The target is a DUF3343 domain-containing protein from Oceanirhabdus, possibly a single domain of it, with the sequence MINEVEYIVILASNNYASLLYKKLLGRKCKITFISAPRSIARSCKKAIKFYKRDLNIVKQEIKNNKLKSKGIYKIEIKNKKINYVLVG

The starting binder is a 66-residue minibinder with the sequence DEEDEEGAKTLEAAIAKFSRFVDRFFAAHGGSSSSDSSSSSSDERKFDRKVDRLARAVQRLQAAEE

Predicted starting complex, target first:
């Protein structure tokens, strides 16, 4: 359990990403406000990186605040490459 | 106005500044990102820049508390 799988959520707008980040900070989740990877979003798009343990909390906050998600991606390292796998 | 650049000294203060700024934005714009199309491009850039600065301060303090 020492290696935690990480996920990225991309919201329909950067305003939604900012609101989600605020809500998750209030839930004391370990999260990072980042620029979305270019492979899954345009430049200037913001995203939130979080751990698998917080996935249900993230989904709950998106639903509770009626945010529009563009997708939740699992971060995988396969063959020494980073892959982003759409999971929600 | 330049008052929020480096004011927060604690993680809790940085989170509070981030939260207040986001709350003010959504209160002024009705909680939706696209309530007004013409004002959104300039206001969105200013919002994005300020949010980014505040979020970096939060993340910097989180790393320091690790």

The site combines a helical surface of the target, bearing N14, N15, S18, L19, Y21, K22 and L25, with the strand residues T32, F33 and K46. The binder's first helix lies against the helical surface, where its D23 forms a salt bridge with target K22. Its third helix runs from target N14 past F33 and Y21 to L25, with binder D52 pairing with target K46. All structures and effects on binding described here are computed rather than measured, and may be mistaken. Mutations always refer to the binder, and each mutant is made from and compared with the running best, initially the starting design.

The mutant S19→D, V51→G is predicted to be strongly deleterious. It has no reliable docked structure, so only the old contacts offer guidance: S19 rests against target K22, and V51 against target S18 and F33. Glycine removes that nonpolar surface and tends to destabilize helices, a plausible cause, although the aspartate may contribute.

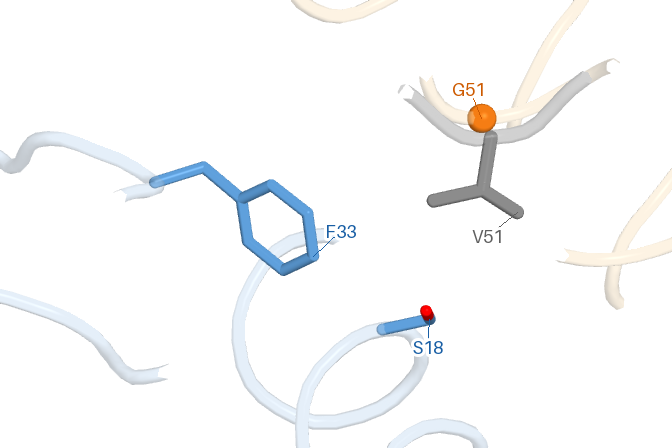
V51→G near target S18 and F33, overlaid on the earlier pose, with the old side chain gray, the new one orange and target residues blue. Only one of the repeated predictions is pictured each time, with dashes for its possible hydrogen bonds; the text counts only contacts that most of the models share.

With E44→Q and D48→M, predicted affinity increases. E44 has no persistent partner, whereas Q44 hydrogen-bonds to target N15. M48 gives up the aspartate's hydrogen bond to target N14 but lies against N14, F33 and K46, while binder F18 loses touch with target S18. A flexible nonpolar chain probably suits the surface beside the aromatic ring better than a carboxylate, though the two mutations share the credit. This mutant becomes the running best.

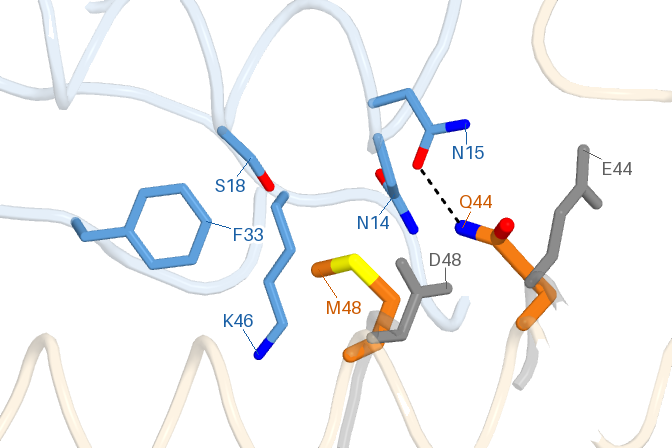
D48→M and E44→Q with target N14, N15, S18, F33 and K46.

Combining V58→I with Q59→I is predicted to be neutral. I58 meets target L25 just as valine does. I59 keeps contact with target T32 but cannot reproduce the glutamine's hydrogen bonds to target Y21 and the F33 backbone. Those bonds appear dispensable, unless added nonpolar surface compensates for them. Neither mutation is kept.

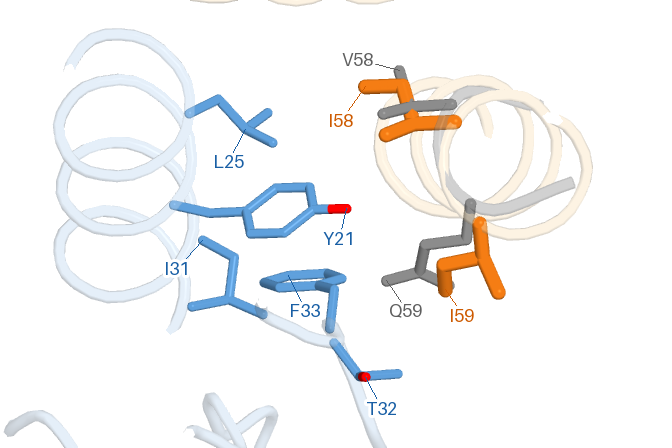
Q59→I and V58→I beside target Y21, L25, I31, T32 and F33.

The modelled interaction gets much weaker with I15→Q, V22→L and Q59→L, and no trustworthy complex emerges. In the running best, I15 lies against target L25 and V22 against target K22. Since isoleucine is tolerated at 59, the polar residue at 15 or the larger one at 22 is the likelier cause, but none is tested alone.

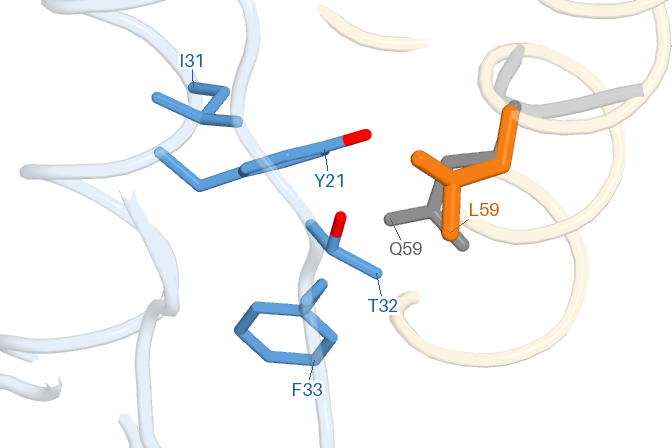
Q59→L on the earlier pose, with target Y21, I31, T32 and F33.

D52→P together with A55→Y is computed to be highly unfavorable, leaving the binder without a credible placement. Proline removes the charge that pairs with target K46 and interrupts the backbone hydrogen bonding of the third helix. Tyrosine puts a large ring where alanine fits against target Y21 and F33. Either could account for the result.

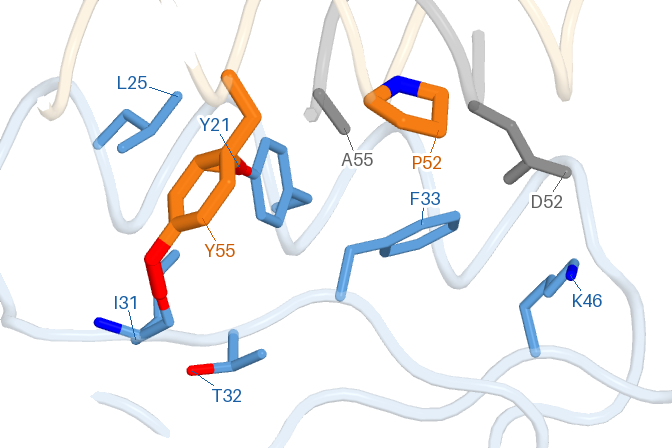
A55→Y and D52→P with target Y21, L25, F33 and K46.

Predicted affinity is essentially unchanged by D36→L and E66→I. Position 36, in the second helix, goes from no lasting contact to a faint one with target N15. At the binder's C terminus, isoleucine abolishes the salt bridge to target K30, suggesting that this peripheral charge pair is worth little. The running best stands.

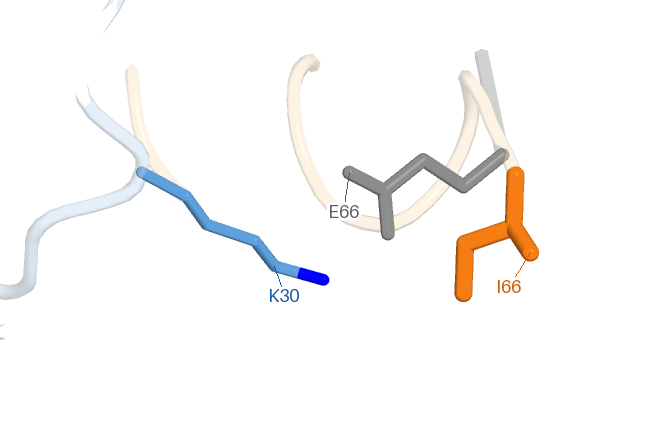
E66→I and target K30.

The pair S32→P and D36→E is predicted to be beneficial. Neither original residue holds on to the target. Now the backbone of P32 hydrogen-bonds to target N15 and its ring rests on target Y16, while the longer E36 hydrogen-bonds to target S13 and lies against N15. Binder S35 also gains a hydrogen bond to N15. Proline may fix the local backbone in a shape that brings the second helix into the interface, though its effect cannot be separated from the glutamate's. Both are carried forward.

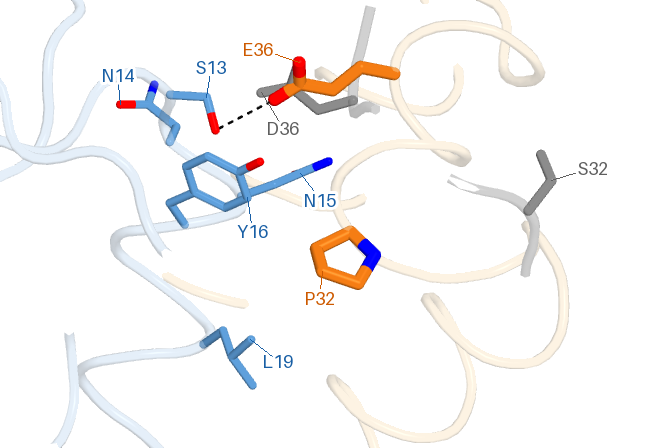
D36→E and S32→P with target S13, N14, N15, Y16 and L19.

V51→I with Q62→R leaves the modelled interaction about as strong as before. The larger I51 touches target S18 as well as F33, and binder E36 gains a hydrogen bond to target N15. R62, like the glutamine, only grazes target L25, C29 and I31, and adds a similar brush with K30. Extra contacts thus need not bring a gain, and the mutant is set aside.

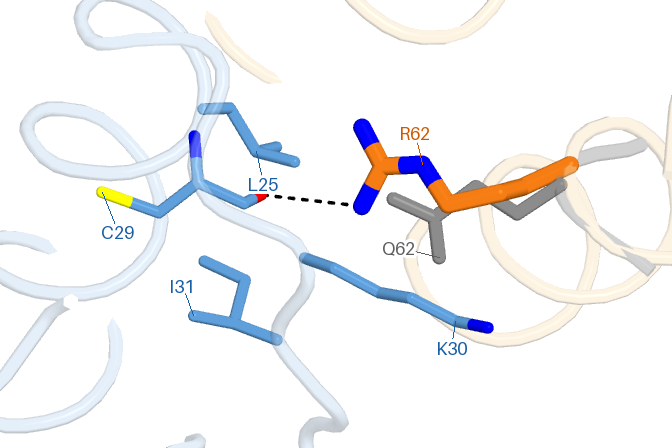
Q62→R near target L25, C29, K30 and I31.

Predicted affinity decreases with V22→T and F47→V. V22 has no stable target contact at this stage, and threonine only skims target K22. Shrinking F47 removes its light contact with target N15 and S18. These small changes explain the loss poorly, especially as binder F18 and P32 gain contacts; the two hydrophobic residues may instead support the binder's own fold.

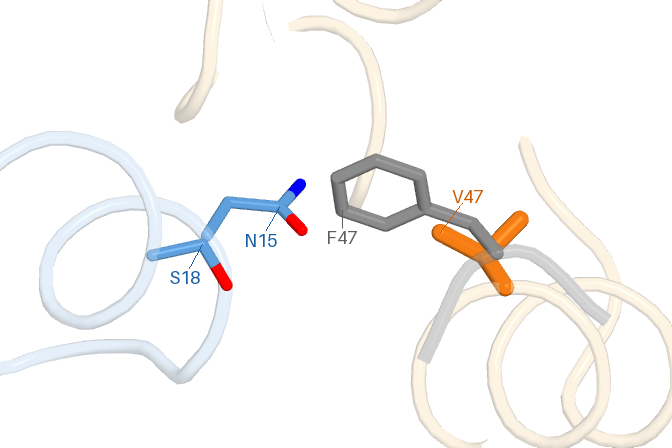
F47→V with target N15 and S18.

The triple mutant D1→S, L11→S, S33→E is computed to be favorable. Positions 1 and 11 stay clear of the target before and after. S33 only brushes target Y16, but E33 hydrogen-bonds to it and forms a salt bridge with target K68. The glutamate's reach and charge offer the most direct explanation, although indirect effects of the serines remain possible. All three enter the running best.

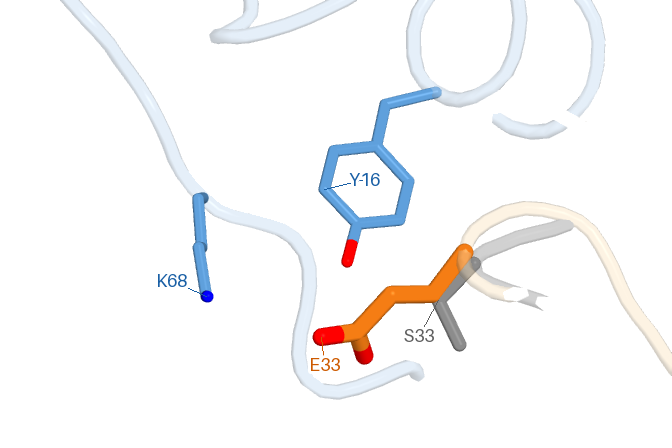
S33→E with target Y16 and K68.

K17→L, Q59→T and E66→Q are together predicted to be neutral. Position 17 remains out of contact, and position 66 remains in marginal contact with target K30. The shorter T59 loses the hydrogen bonds to target Y21 and the F33 backbone and scarcely reaches Y21 and T32, again suggesting that these bonds are expendable. The running best is retained.

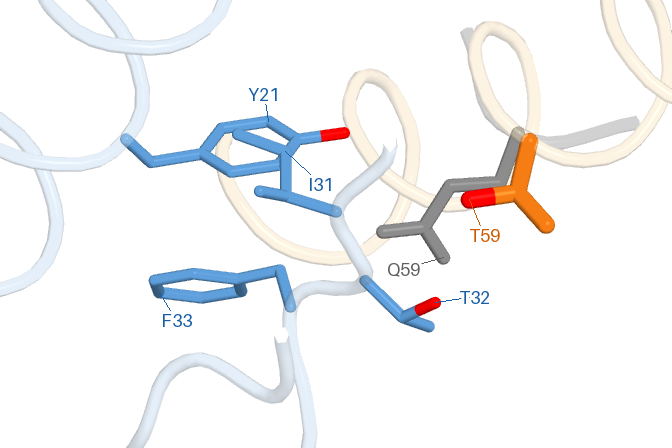
Q59→T with target Y21, I31, T32 and F33.

For I15→L, Q44→N and A55→P, predicted affinity decreases sharply, and the binding mode becomes uncertain. Proline probably distorts the third helix just where alanine meets target Y21 and F33. The shorter asparagine may also fail to reach target N15, and leucine presents a different shape to target L25, so the blame cannot be assigned.

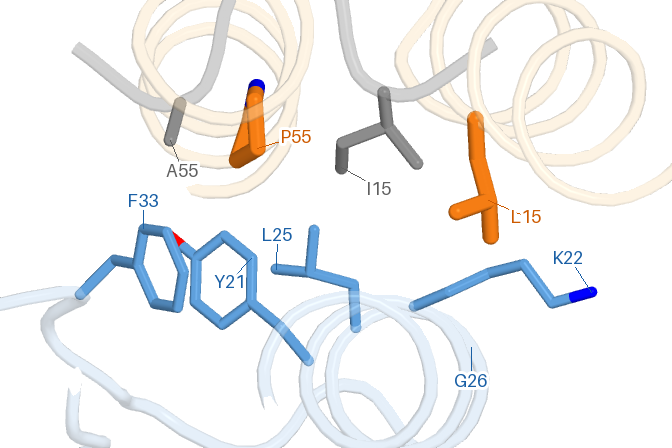
A55→P and I15→L with target Y21, K22, L25 and F33.

The mutant P32→S, L54→F, Q59→R is computed to be unfavorable. Restoring serine removes position 32's contacts with target N15 and Y16, and position 54 makes no lasting contact as either residue. R59 loses the glutamine's hydrogen bonds and only grazes target T32, while target L25 exchanges binder V58 for F18. Because those bonds can be lost harmlessly, the missing proline or the added bulk at 54 and 59 seems more relevant.

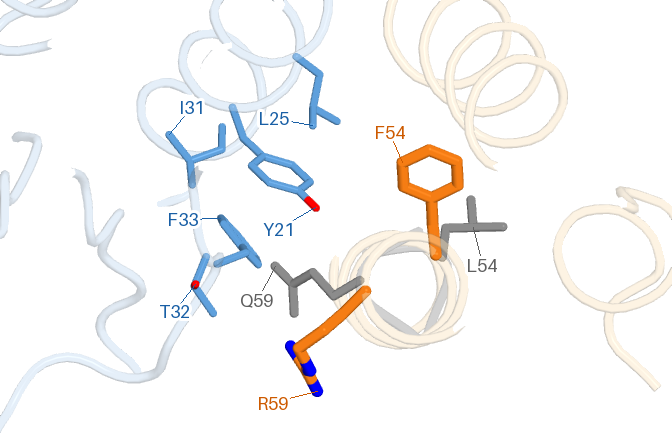
Q59→R and L54→F with target Y21, L25, T32 and F33.

With F18→V, F26→Q and P32→V, the modelled interaction gets weaker. V18 keeps target Y21 but trades K22 for L25, and Q26 only brushes target N15, against which the phenylalanine rests. V32 touches target N15, Y16 and L19 without proline's backbone hydrogen bond. Further along, binder V58 leaves target L25 and Q59 loses its hydrogen bonds. Removing the aromatic rings and the proline may let the whole binder shift.

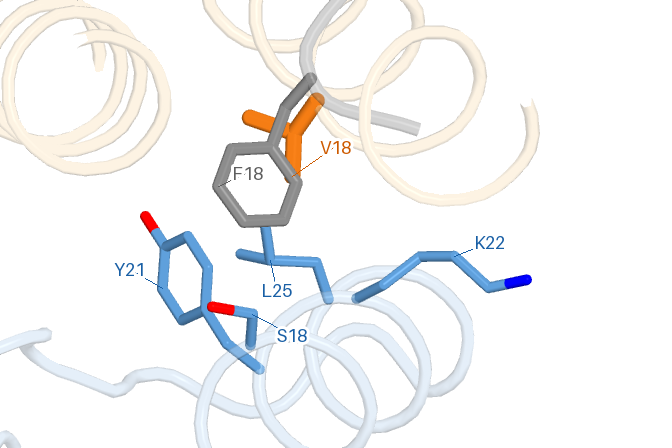
F18→V with target S18, Y21, K22 and L25.

A55→I combined with Q59→Y is predicted to be severely deleterious. The contacts do not show why: I55 still meets target Y21 and F33, and Y59 preserves the hydrogen bonds to Y21 and the F33 backbone, though it leaves target T32. Crowding is a reasonable inference, since both enlarged side chains lie one helical turn apart against the same tyrosine.

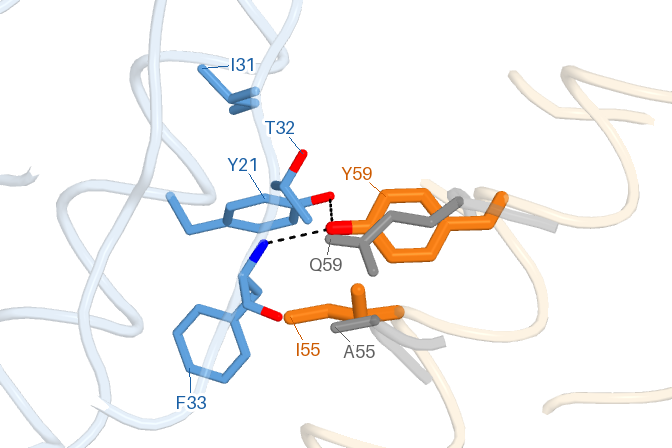
Q59→Y and A55→I with target Y21, I31, T32 and F33.

R24→D and S34→E make no appreciable difference to predicted affinity. Position 24 stays off the interface despite its reversed charge. E34 gains contact with target N15 and binder P32 with target L19, but binder S35 loses its hydrogen bond to N15. These changes may offset one another, and neither mutation is adopted.

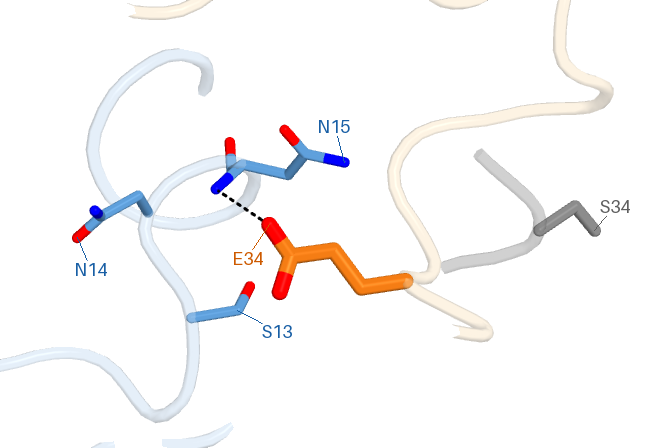
S34→E with target S13, N14 and N15, the old binder overlaid on the new pose.

The mutations F26→H and M48→R are jointly computed to be unfavorable. H26 rests on target N15 as phenylalanine does. R48, however, leaves target N14 and F33 for C44 and K46, and binder Q44 loses its hydrogen bond to target N15. Exchanging nonpolar contact for a positive charge beside a lysine is a likely cost, although the more polar ring at 26 may also matter.

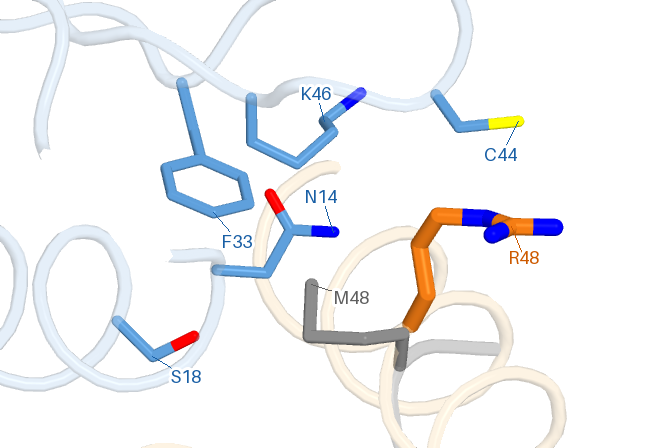
M48→R with target N14, S18, F33, C44 and K46.

Predicted affinity decreases steeply with D23→N, M48→K and E66→N, for which no dependable complex is obtained. N23 lacks the charge that pairs with target K22, and lysine replaces the methionine lying on target N14 and F33 with a cation near target K46. All three mutations make the binder more positive against a lysine-rich site, though other substitutions at 66 are tolerated.

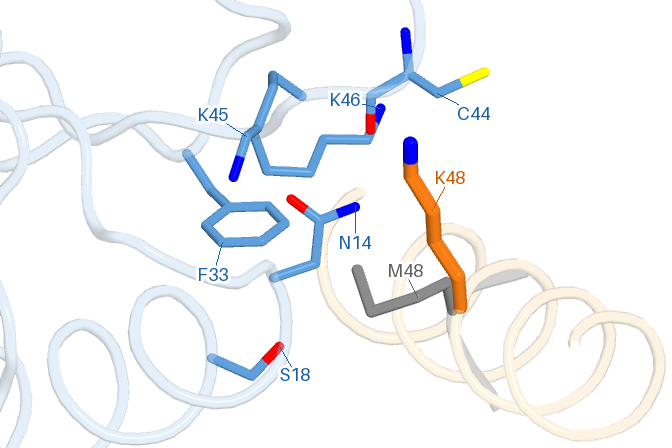
M48→K on the earlier pose, with target N14, F33, K45 and K46.

The effect of F21→L with Q59→T is predicted to be neutral. Neither residue at binder position 21 engages the target, and T59 only skims target Y21, I31 and T32. Binder V58 loses target L25, while V22, P32 and V51 gain contact with target K22, N15 and S18, respectively. The interface appears to absorb these adjustments, and the running best is unchanged.

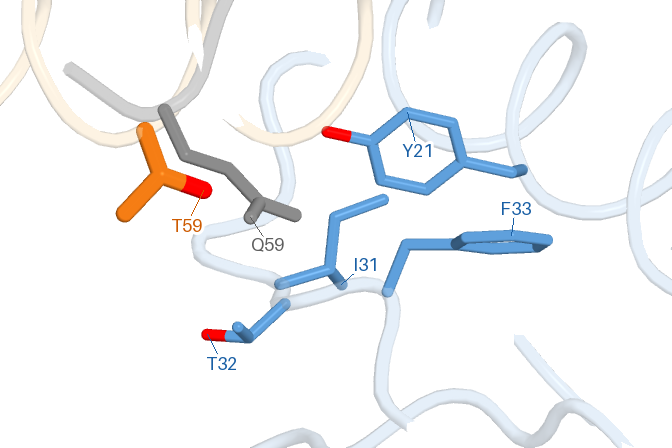
Q59→T beside target Y21, I31, T32 and F33.

The best design overall carries D1→S, L11→S, S32→P, S33→E, D36→E, E44→Q and D48→M. It is predicted to bind far better than the starting design, with a confidently modelled interface, and its sequence is SEEDEEGAKTSEAAIAKFSRFVDRFFAAHGGPESSESSSSSSDQRKFMRKVDRLARAVQRLQAAEE

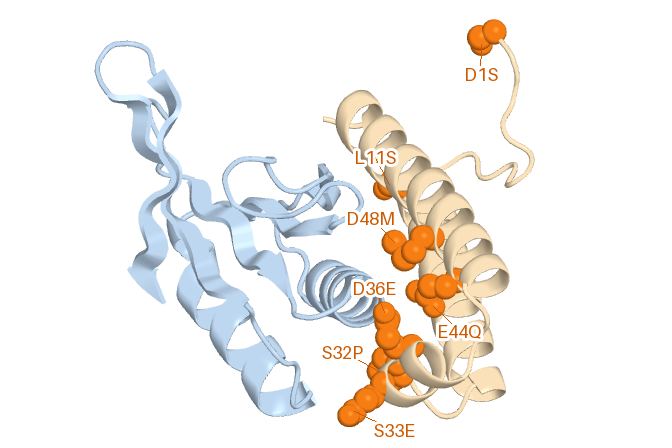
The final complex, with the target pale blue, the binder pale orange and side chains that differ from the start as orange spheres.

The predictions favor a binder that covers the target's nonpolar surface with closely fitting side chains: I15 and V58 on target L25, F18 on target Y21 and K22, V51 and M48 on target F33, and a small alanine at 55 against target Y21 and F33. Around target N15 and Y16, they favor the ring of F26, proline at 32, and hydrogen-bonding partners such as S35 and Q44. E36 accompanies the proline, but its contacts do not persist in the final model. Acidic residues at 23, 52 and 33 complement target K22, K46 and K68, respectively, whereas the charge at 66 seems optional. Position 59 accepts glutamine, threonine or isoleucine. With the caveat that every mutant combines several changes, the predictions disfavor glycine or proline within the third helix, larger residues at 55, arginine or tyrosine at 59, a positive charge at 48, and loss of the phenylalanines at 18, 26 and 47.